Designing a minibinder for an EF hand protein from Hexamita inflata

The target was an EF hand domain-containing protein from Hexamita inflata, and the sequence used may be a single domain of it. The site was a stretch of helices and connecting loops, where leucine, isoleucine and valine side chains lay among polar and charged ones.

Target sequence: MKFIKPDVDKCRQAFEAIDTDKSGTLDIKELITAFAKMGINLTHQEFLVYLSLVDQNGDAQMNFEEFRHFMYILQNASLKDKAKIIFLSTDSDCSGTIDKKELARLFKKLELNISEQKIGELVESAADQKDGTLSYEMFQALVKKISE

The starting binder had 63 residues and three helices: MSRSFREYLRELDEEYAEFFEDLDEEDLRLIREFYGSGGSNLEAYRRFRRRHYARFRAFLQRR

Backbone model:
């Protein structure tokens, strides 16, 4: 599965256009207002779900990297596609794969008590990859093993 | 227009509540509290966020 990677320069232009006070972060009001002007049709529930997916510290704001991550998720999946949404939300650098660090953060957010050593073992067993990254298909296979 | 921004957001939430079949009444209450505060009620937001990740966990465990 290949995902569309957001154009960094276009994301930066959009971010700066929304962040008119140059605070370096966007709050939910700025996002809703700007997207309404752009004709992008998201509900308030959808905005809050997307915000919760990319907001790493829970302050209800997006810095530039979180905004780029939001655009990545938005371009690649409907919120109804939970398997893709979970993968895309975990892929915080928008690389199309997730690494051990990203997987560890996901398991922590899910309140799963899995050690980093065990996560490394799971990644190696789920994929014949020496770089320690998972594609979407490898991630789905790993998830099936955990849920058994 | 005479109605507040918060009233506008509240009406939109009710209109679109049916699109999120996974959201229950507590989730909708937390969404309303967050938007009703103008985005300042971080406790409501963080509780909504924790509940969302709990649903992710449940989804992954059922596959």
């Amino acid at each position: 599965m290949k995902f569309i990677k957001p154009d960094v320069d276009k994301c930066r232009q959009a971010f700066e256009a929304i962040d008119t006070d140059k605070s370096g972060t966007l709050d939910i009001k700025e996002l809703i207002t700007a997207f309404a002007k752009m004709g992008i049709n998201l509900t308030h529930q959808e905005f809050l779900v997307y915000l919760s997916l990319v907001d790493q510290n829970g302050d209800a704001q997006m810095n530039f990297e979180e905004f780029r991550h939001f655009m990545y998720i938005l371009q690649n999946a409907s919120l109804k596609d939970k398997a893709k949404i979970i993968f895309l939300s975990t892929d915080s650098d928008c690389s199309g794969t997730i690494d051990k660090k990203e997987l560890a953060r996901l398991f922590k957010k899910l309140e799963l008590n899995i050690s980093e050593q065990k996560i490394g073992e799971l990644v190696e067993s789920a994929a014949d990859q020496k770089d320690g990254t998972l594609s979407y298909e490898m991630f789905q296979a790993l998830v099936k093993k955990i849920s058994e | 227009m005479s109605r507040s921004f918060r009233e506008y957001l509240r009406e939109l939430d009710e209109e679109y509540a049916e699109f999120f079949e996974d959201l229950d009444e507590e989730d909708l209450r937390l969404i309303r509290e967050f938007y009703g505060s103008g985005g300042s009620n971080l406790e409501a937001y963080r509780r909504f966020r924790r509940r969302h990740y709990a649903r992710f966990r449940a989804f992954l465990q059922r596959r």

All structures and binding outcomes described here were computed, not measured. Each mutant was made from the best design so far, called the current lead, and compared with it. Mutations always refer to the binder.

1. Changing tyrosine 8 to phenylalanine, in the first helix, was predicted to be harmless. Neither ring made steady contact with the target, so the hydroxyl had no evident partner there to lose. The starting design remained the current lead.

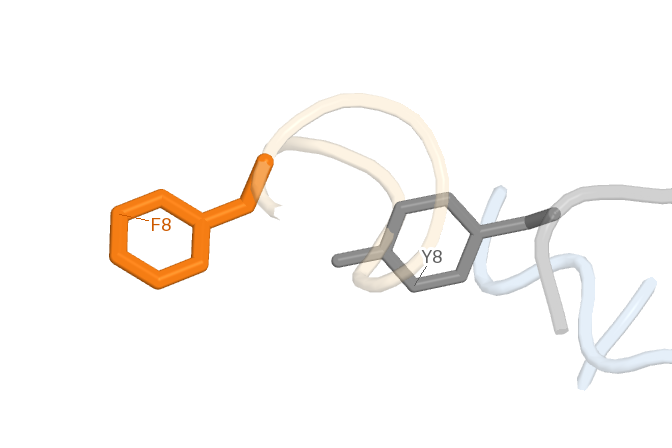
Tyrosine 8 to phenylalanine, with the old binder laid onto the new pose, the old side chain gray and the new one orange; target residues, blue in the close-ups, are too distant to be drawn here. The close-ups each come from a single predicted structure, whose polar contacts are dashed; the discussion ignores those that don't recur across predictions.

2. Tyrosine 16 to phenylalanine, phenylalanine 19 to methionine and phenylalanine 59 to tyrosine together scored level with the current lead. Position 16 lost target Thr43, and Met19 only grazed the surface. In the third helix, Tyr59 kept target Lys82 and Ile86 but left Ala83, suggesting that a similar ring could do much the same job. The mutations were not kept.

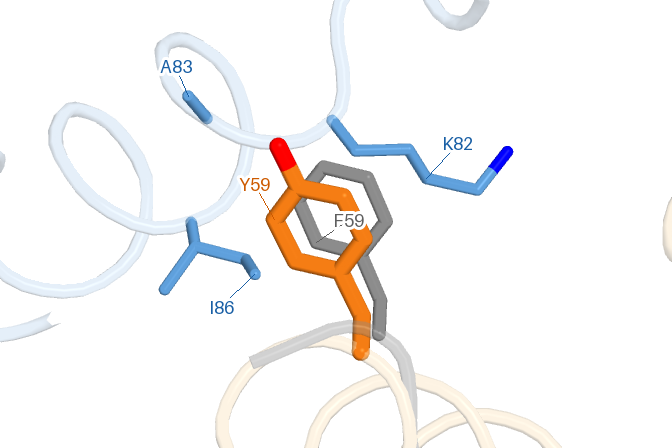
Phenylalanine 59 to tyrosine, beside target Lys82, Ala83 and Ile86.

3. Arginine 46 to tyrosine, in the third helix, was expected neither to help nor to hurt. Both residues hydrogen-bonded to the backbone of target Gly58, so that bond did not need a positive charge. The ring also rested on Gly58, but binder Tyr45 lost its contact there and binder Leu42 left target Asp59. Arg46 stayed.

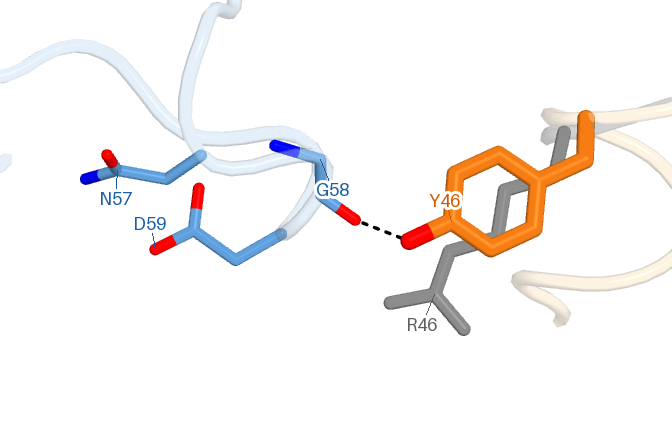
Arginine 46 to tyrosine, with target Asn57, Gly58 and Asp59.

4. On its own, tyrosine 16 to phenylalanine was predicted to be harmless. This first-helix ring moved from target Thr43 to Glu46, apparently trading one surface contact for another of similar worth. The current lead was unchanged.

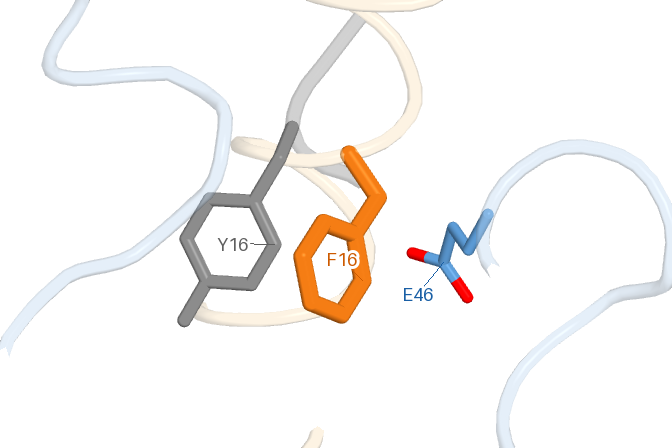
Tyrosine 16 to phenylalanine near target Glu46, with the old binder laid onto the new pose.

5. A mutant combining phenylalanine 19 to histidine, phenylalanine 20 to valine and glycine 38 to valine, all in loops, scored about the same as the current lead. The backbone of His19 gained a hydrogen bond to target Glu46. Val20 still touched Glu46 and exchanged target Gln45 for Val49, while Val38 found no steady partner. These mutations were set aside.

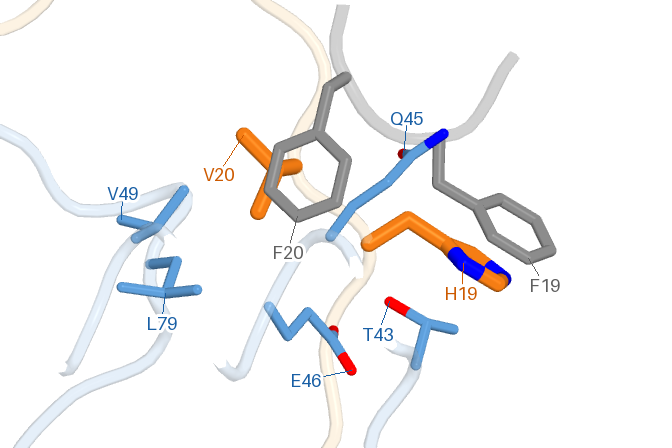
Phenylalanine 20 to valine and phenylalanine 19 to histidine, near target Thr43, Gln45, Glu46, Val49 and Leu79.

6. Leucine 60 to isoleucine, near the end of the third helix, was predicted to be helpful. Both side chains lay against target Ile86 and Val143, so the contacts alone did not explain the gain. Isoleucine branches closer to the backbone and may have fitted this hydrophobic patch more closely. The mutant became the current lead.

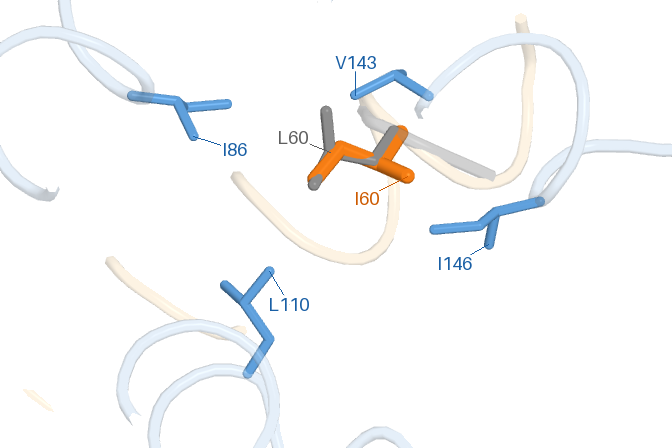
Leucine 60 to isoleucine, among target Ile86, Leu110, Val143 and Ile146.

7. The combination of tyrosine 8 to phenylalanine, phenylalanine 19 to glycine, tyrosine 53 to phenylalanine and arginine 63 to glutamine scored above the current lead. Phe8 now reached target Gln75. Gly19 gave up target Val49 and Leu79, but binder Phe20 took them over, perhaps aided by a more flexible loop. Phe53 kept target Lys109 and lost Leu110. The terminal residue, formerly unengaged, met target Val143 and hydrogen-bonded through its backbone to Ser147. No single mutation could be credited, and all four were carried forward.

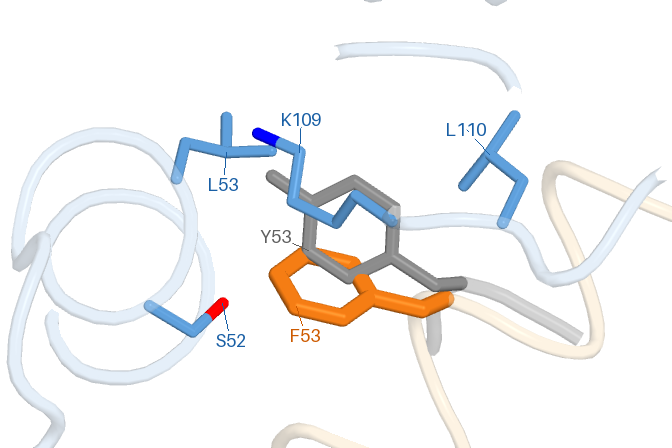
Tyrosine 53 to phenylalanine, with target Ser52, Leu53, Lys109 and Leu110.

8. Phenylalanine 56 to leucine, in the third helix, was expected to help. The smaller side chain retained target Ile86 and Leu110 while releasing Leu53 and Ile85. Binder His52 then settled against target Leu53 and hydrogen-bonded to Ser52. Removing bulk may have let the helix sit better while keeping the patch hydrophobic. Leu56 joined the current lead.

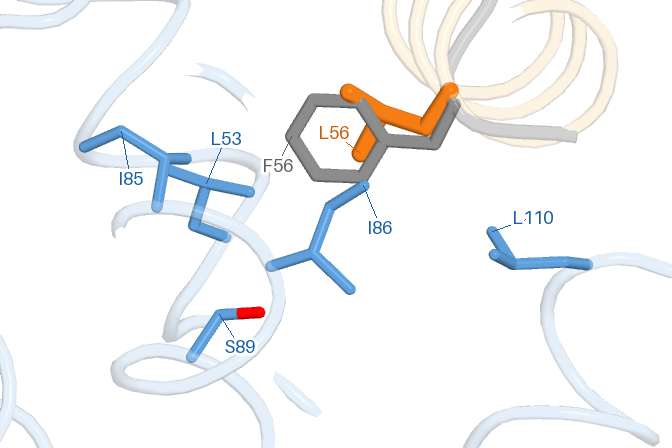
Phenylalanine 56 to leucine, among target Leu53, Ile85, Ile86, Ser89 and Leu110.

9. Methionine 1 to proline, leucine 12 to proline and tyrosine 35 to leucine were together predicted to be harmless. In the second helix, Leu35 lost the tyrosine's hydrogen bond to the backbone of target His44, but still touched Ile28 and His44 and added Leu48. Pro12 left target His44, while Pro1 and binder Phe5 found new partners. Gains and losses may have cancelled, and the mutant was not adopted.

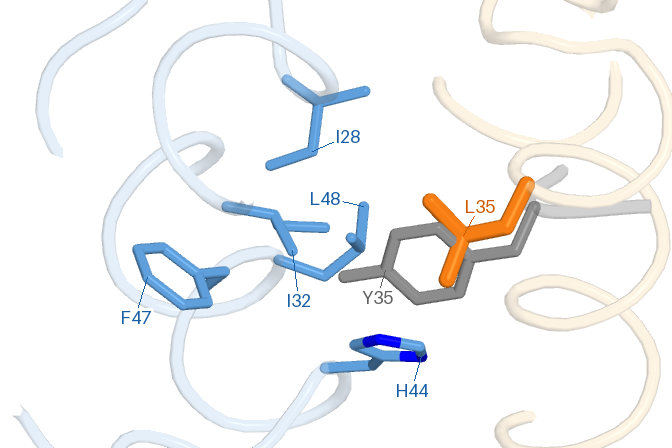
Tyrosine 35 to leucine, with target Ile28, Ile32, His44, Phe47 and Leu48.

10. Arginine 3 to phenylalanine, phenylalanine 8 to tyrosine, aspartate 22 to glutamate and glycine 39 to glutamate together scored below the current lead. Phe3 reached target Lys10, and position 8 moved from target Ile32 and His44 to Met71 and Gln75, hydrogen-bonding to the latter. Neither loop glutamate made steady contact. The first helix's relocation or the loss of a flexible glycine might have been costly, but the cause was not isolated. None was retained.

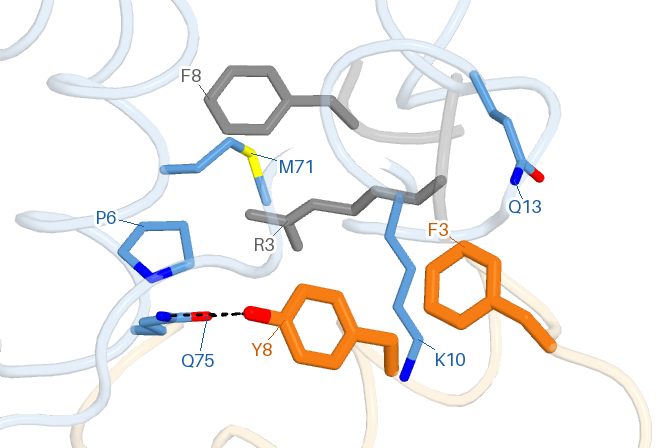
Phenylalanine 8 to tyrosine and arginine 3 to phenylalanine, near target Lys10, Met71 and Gln75, with the old binder laid onto the new pose.

11. Together, glutamate 11 to leucine, leucine 23 to phenylalanine and glutamine 61 to leucine were predicted to be helpful. Leu11 had no steady partner, and Phe23, in a loop, stayed on target Gln45. Leu61, in the third helix, stayed on target Leu112, a plausibly better match for a nonpolar side chain. Elsewhere, binder Phe20 gained a backbone hydrogen bond to target Lys82, and binder Tyr35 and Tyr45 met target Leu48 and Ser52, respectively. The credit could not be divided, and all three entered the current lead.

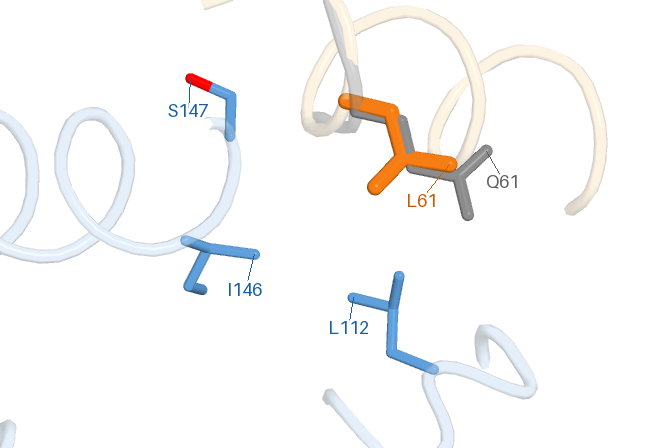
Glutamine 61 to leucine, beside target Leu112, Ile146 and Ser147.

12. A mutant carrying serine 2 to asparagine, phenylalanine 8 to asparagine, leucine 56 to phenylalanine and phenylalanine 59 to leucine scored far below the current lead. Neither asparagine engaged the target, so position 8 lost Leu74 and Gln75. Leu59 kept target Lys82 but no longer reached Ala83 or Ile86. Phe56 touched more of the target, yet binder His52 lost its hydrogen bond to target Ser52, reversing the change seen in mutant 8. Missing rings at 8 and 59 and renewed bulk at 56 could all have contributed. The mutant was discarded.

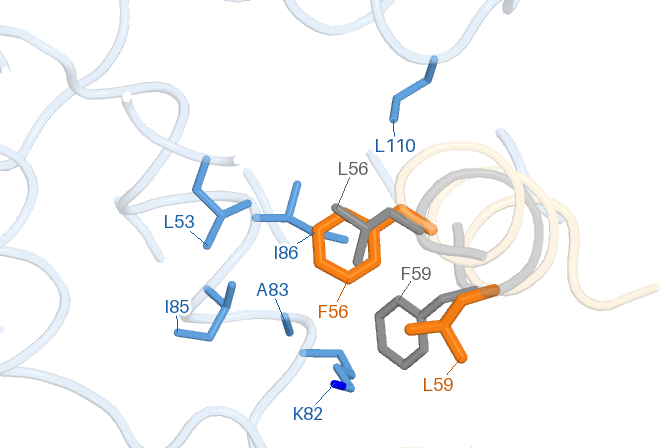
Leucine 56 to phenylalanine and phenylalanine 59 to leucine, with target Leu53, Lys82, Ala83, Ile85, Ile86 and Leu110.

13. Glutamate 15 to histidine, glutamate 18 to glycine, phenylalanine 34 to isoleucine and tyrosine 35 to alanine were jointly predicted to be very harmful. The first helix lost the hydrogen bond from Glu15 to target Ser78 and the salt bridge from Glu18 to target Lys80. The second helix's rings had covered target Ile28, Ile32, His44, Leu48 and Ala60, whereas their smaller replacements touched only Leu48 and His44, without the hydrogen bond. Either set of losses could have mattered. The current lead stood.

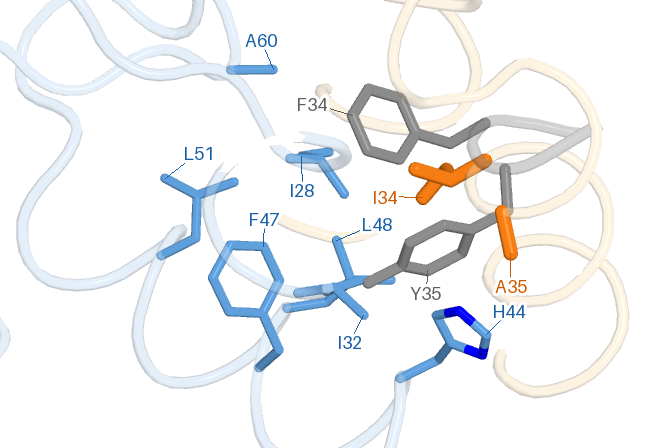
Tyrosine 35 to alanine and phenylalanine 34 to isoleucine, near target Ile28, Ile32, His44, Leu48 and Ala60.

14. Glutamate 15 to proline was expected to hurt. The hydrogen bond to target Ser78 disappeared, as did the links from binder Phe20 and Glu21 to target Lys82. Proline cannot donate a backbone hydrogen bond and may also have distorted the first helix, so the lost side chain need not have been the whole cause. Glu15 was kept.

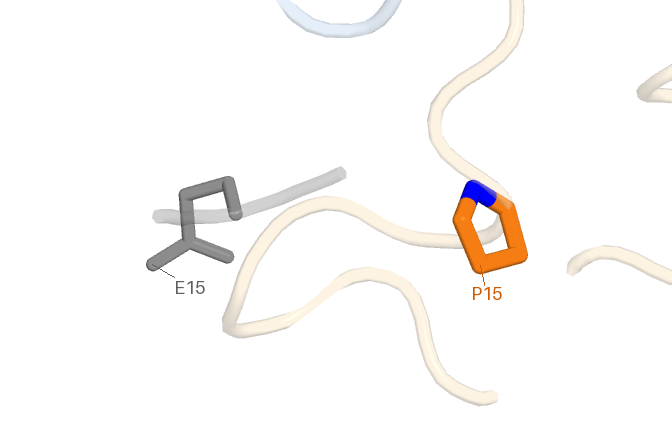
Glutamate 15 to proline, with the old binder laid onto the new pose and no target residue near enough to draw.

15. Histidine 52 to leucine, in the third helix, scored on a par with the current lead. The leucine gave up the hydrogen bond to target Ser52 and moved from Leu53 to Val49, while binder Asp22 gained a salt bridge to target Lys82. The histidine's bond therefore seemed replaceable. With no advantage gained, His52 remained.

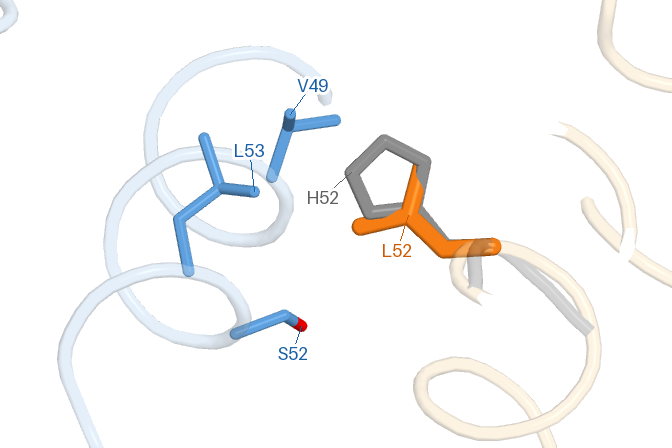
Histidine 52 to leucine, with target Val49, Ser52 and Leu53.

16. Glycine 39 to alanine, arginine 57 to glutamine, phenylalanine 59 to methionine and isoleucine 60 to methionine were collectively predicted to be harmful. Ala39 touched target Lys29. Gln57 kept the hydrogen bond to the backbone of target Leu110 but lost that to Glu111. Met59, like the earlier leucine, held only target Lys82, suggesting that a ring better spanned Ala83 and Ile86. Met60 reached further, to target Leu106 and Leu110, but binder Leu56 lost Leu110. Broader contact did not rescue the combination, which was dropped.

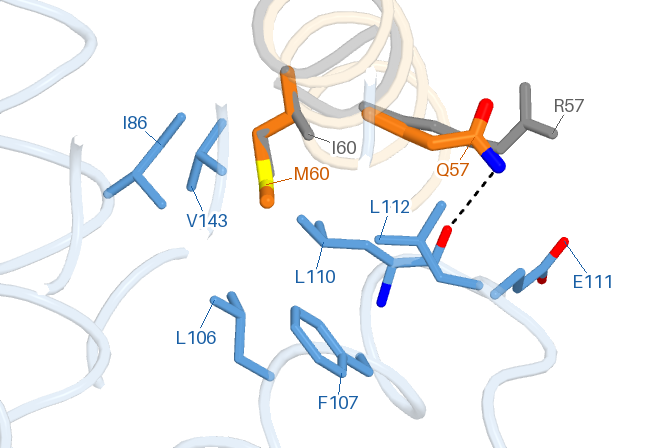
Isoleucine 60 to methionine and arginine 57 to glutamine, among target Ile86, Leu106, Leu110, Glu111, Leu112 and Val143.

17. Methionine 1 to proline, serine 2 to proline and tyrosine 35 to leucine together scored below the current lead. The prolines only brushed the target. Leu35 lost target Ile32 and the hydrogen bond to the His44 backbone, and binder Phe20 slipped from target Val49 and Lys82. Because Leu35 had been tolerated in mutant 9, its effect may have depended on the surrounding sequence, or Pro2 may have been responsible. The current lead was retained.

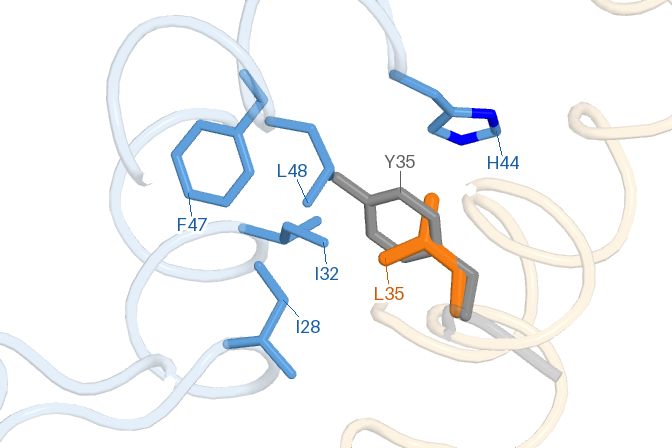
Tyrosine 35 to leucine, beside target Ile28, Ile32, His44, Phe47 and Leu48.

The best design overall was mutant 11, which also carried the mutations from mutants 6, 7 and 8. It scored far above the starting design, and its interface was predicted with confidence.

Final sequence: MSRSFREFLRLLDEEYAEGFEDFDEEDLRLIREFYGSGGSNLEAYRRFRRRHFARLRAFILRQ

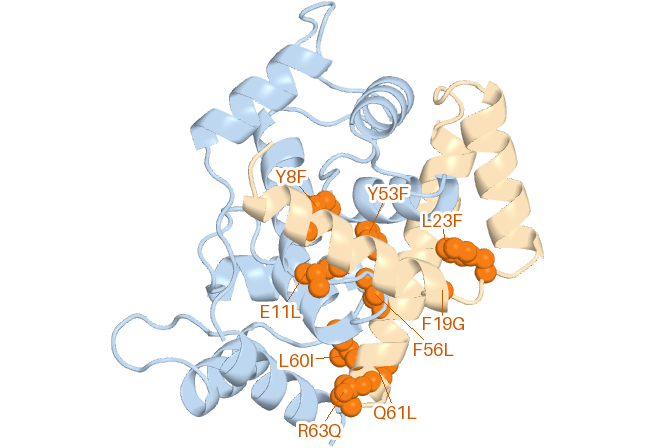
The final complex, with the target pale blue, the binder pale orange and the side chains that differ from the start as orange spheres.

The predictions favored a third helix with well-fitted nonpolar side chains over target Ile86, Leu110, Leu112 and Val143. The clearest preferences, each tested alone, were leucine over phenylalanine at binder position 56 and isoleucine over leucine at 60. An aromatic ring appeared to suit 59, and Leu61 arrived in a favorable combination. Binder Arg57 bonded to the backbone of target Leu110 and Glu111. Binder Tyr45, Phe48 and Arg49, never mutated, covered the stretch from target Leu48 to Ala60, while positions 46 and 52 accepted substitutes.

Elsewhere, the favored designs kept binder Phe34 and Tyr35 over target Ile28, Ile32, His44 and Leu48, with Phe8 near target Leu74 and Gln75 and Phe20 against target Val49 and Leu79. Binder Glu15, Glu18 and Glu21 supplied polar partners for target Ser78, Lys80 and Lys82. The predictions argued against proline at 15 and renewed bulk at 56. Less certainly, since these changes came in groups, they also argued against shrinking both rings at 34 and 35 or removing the ring at 59.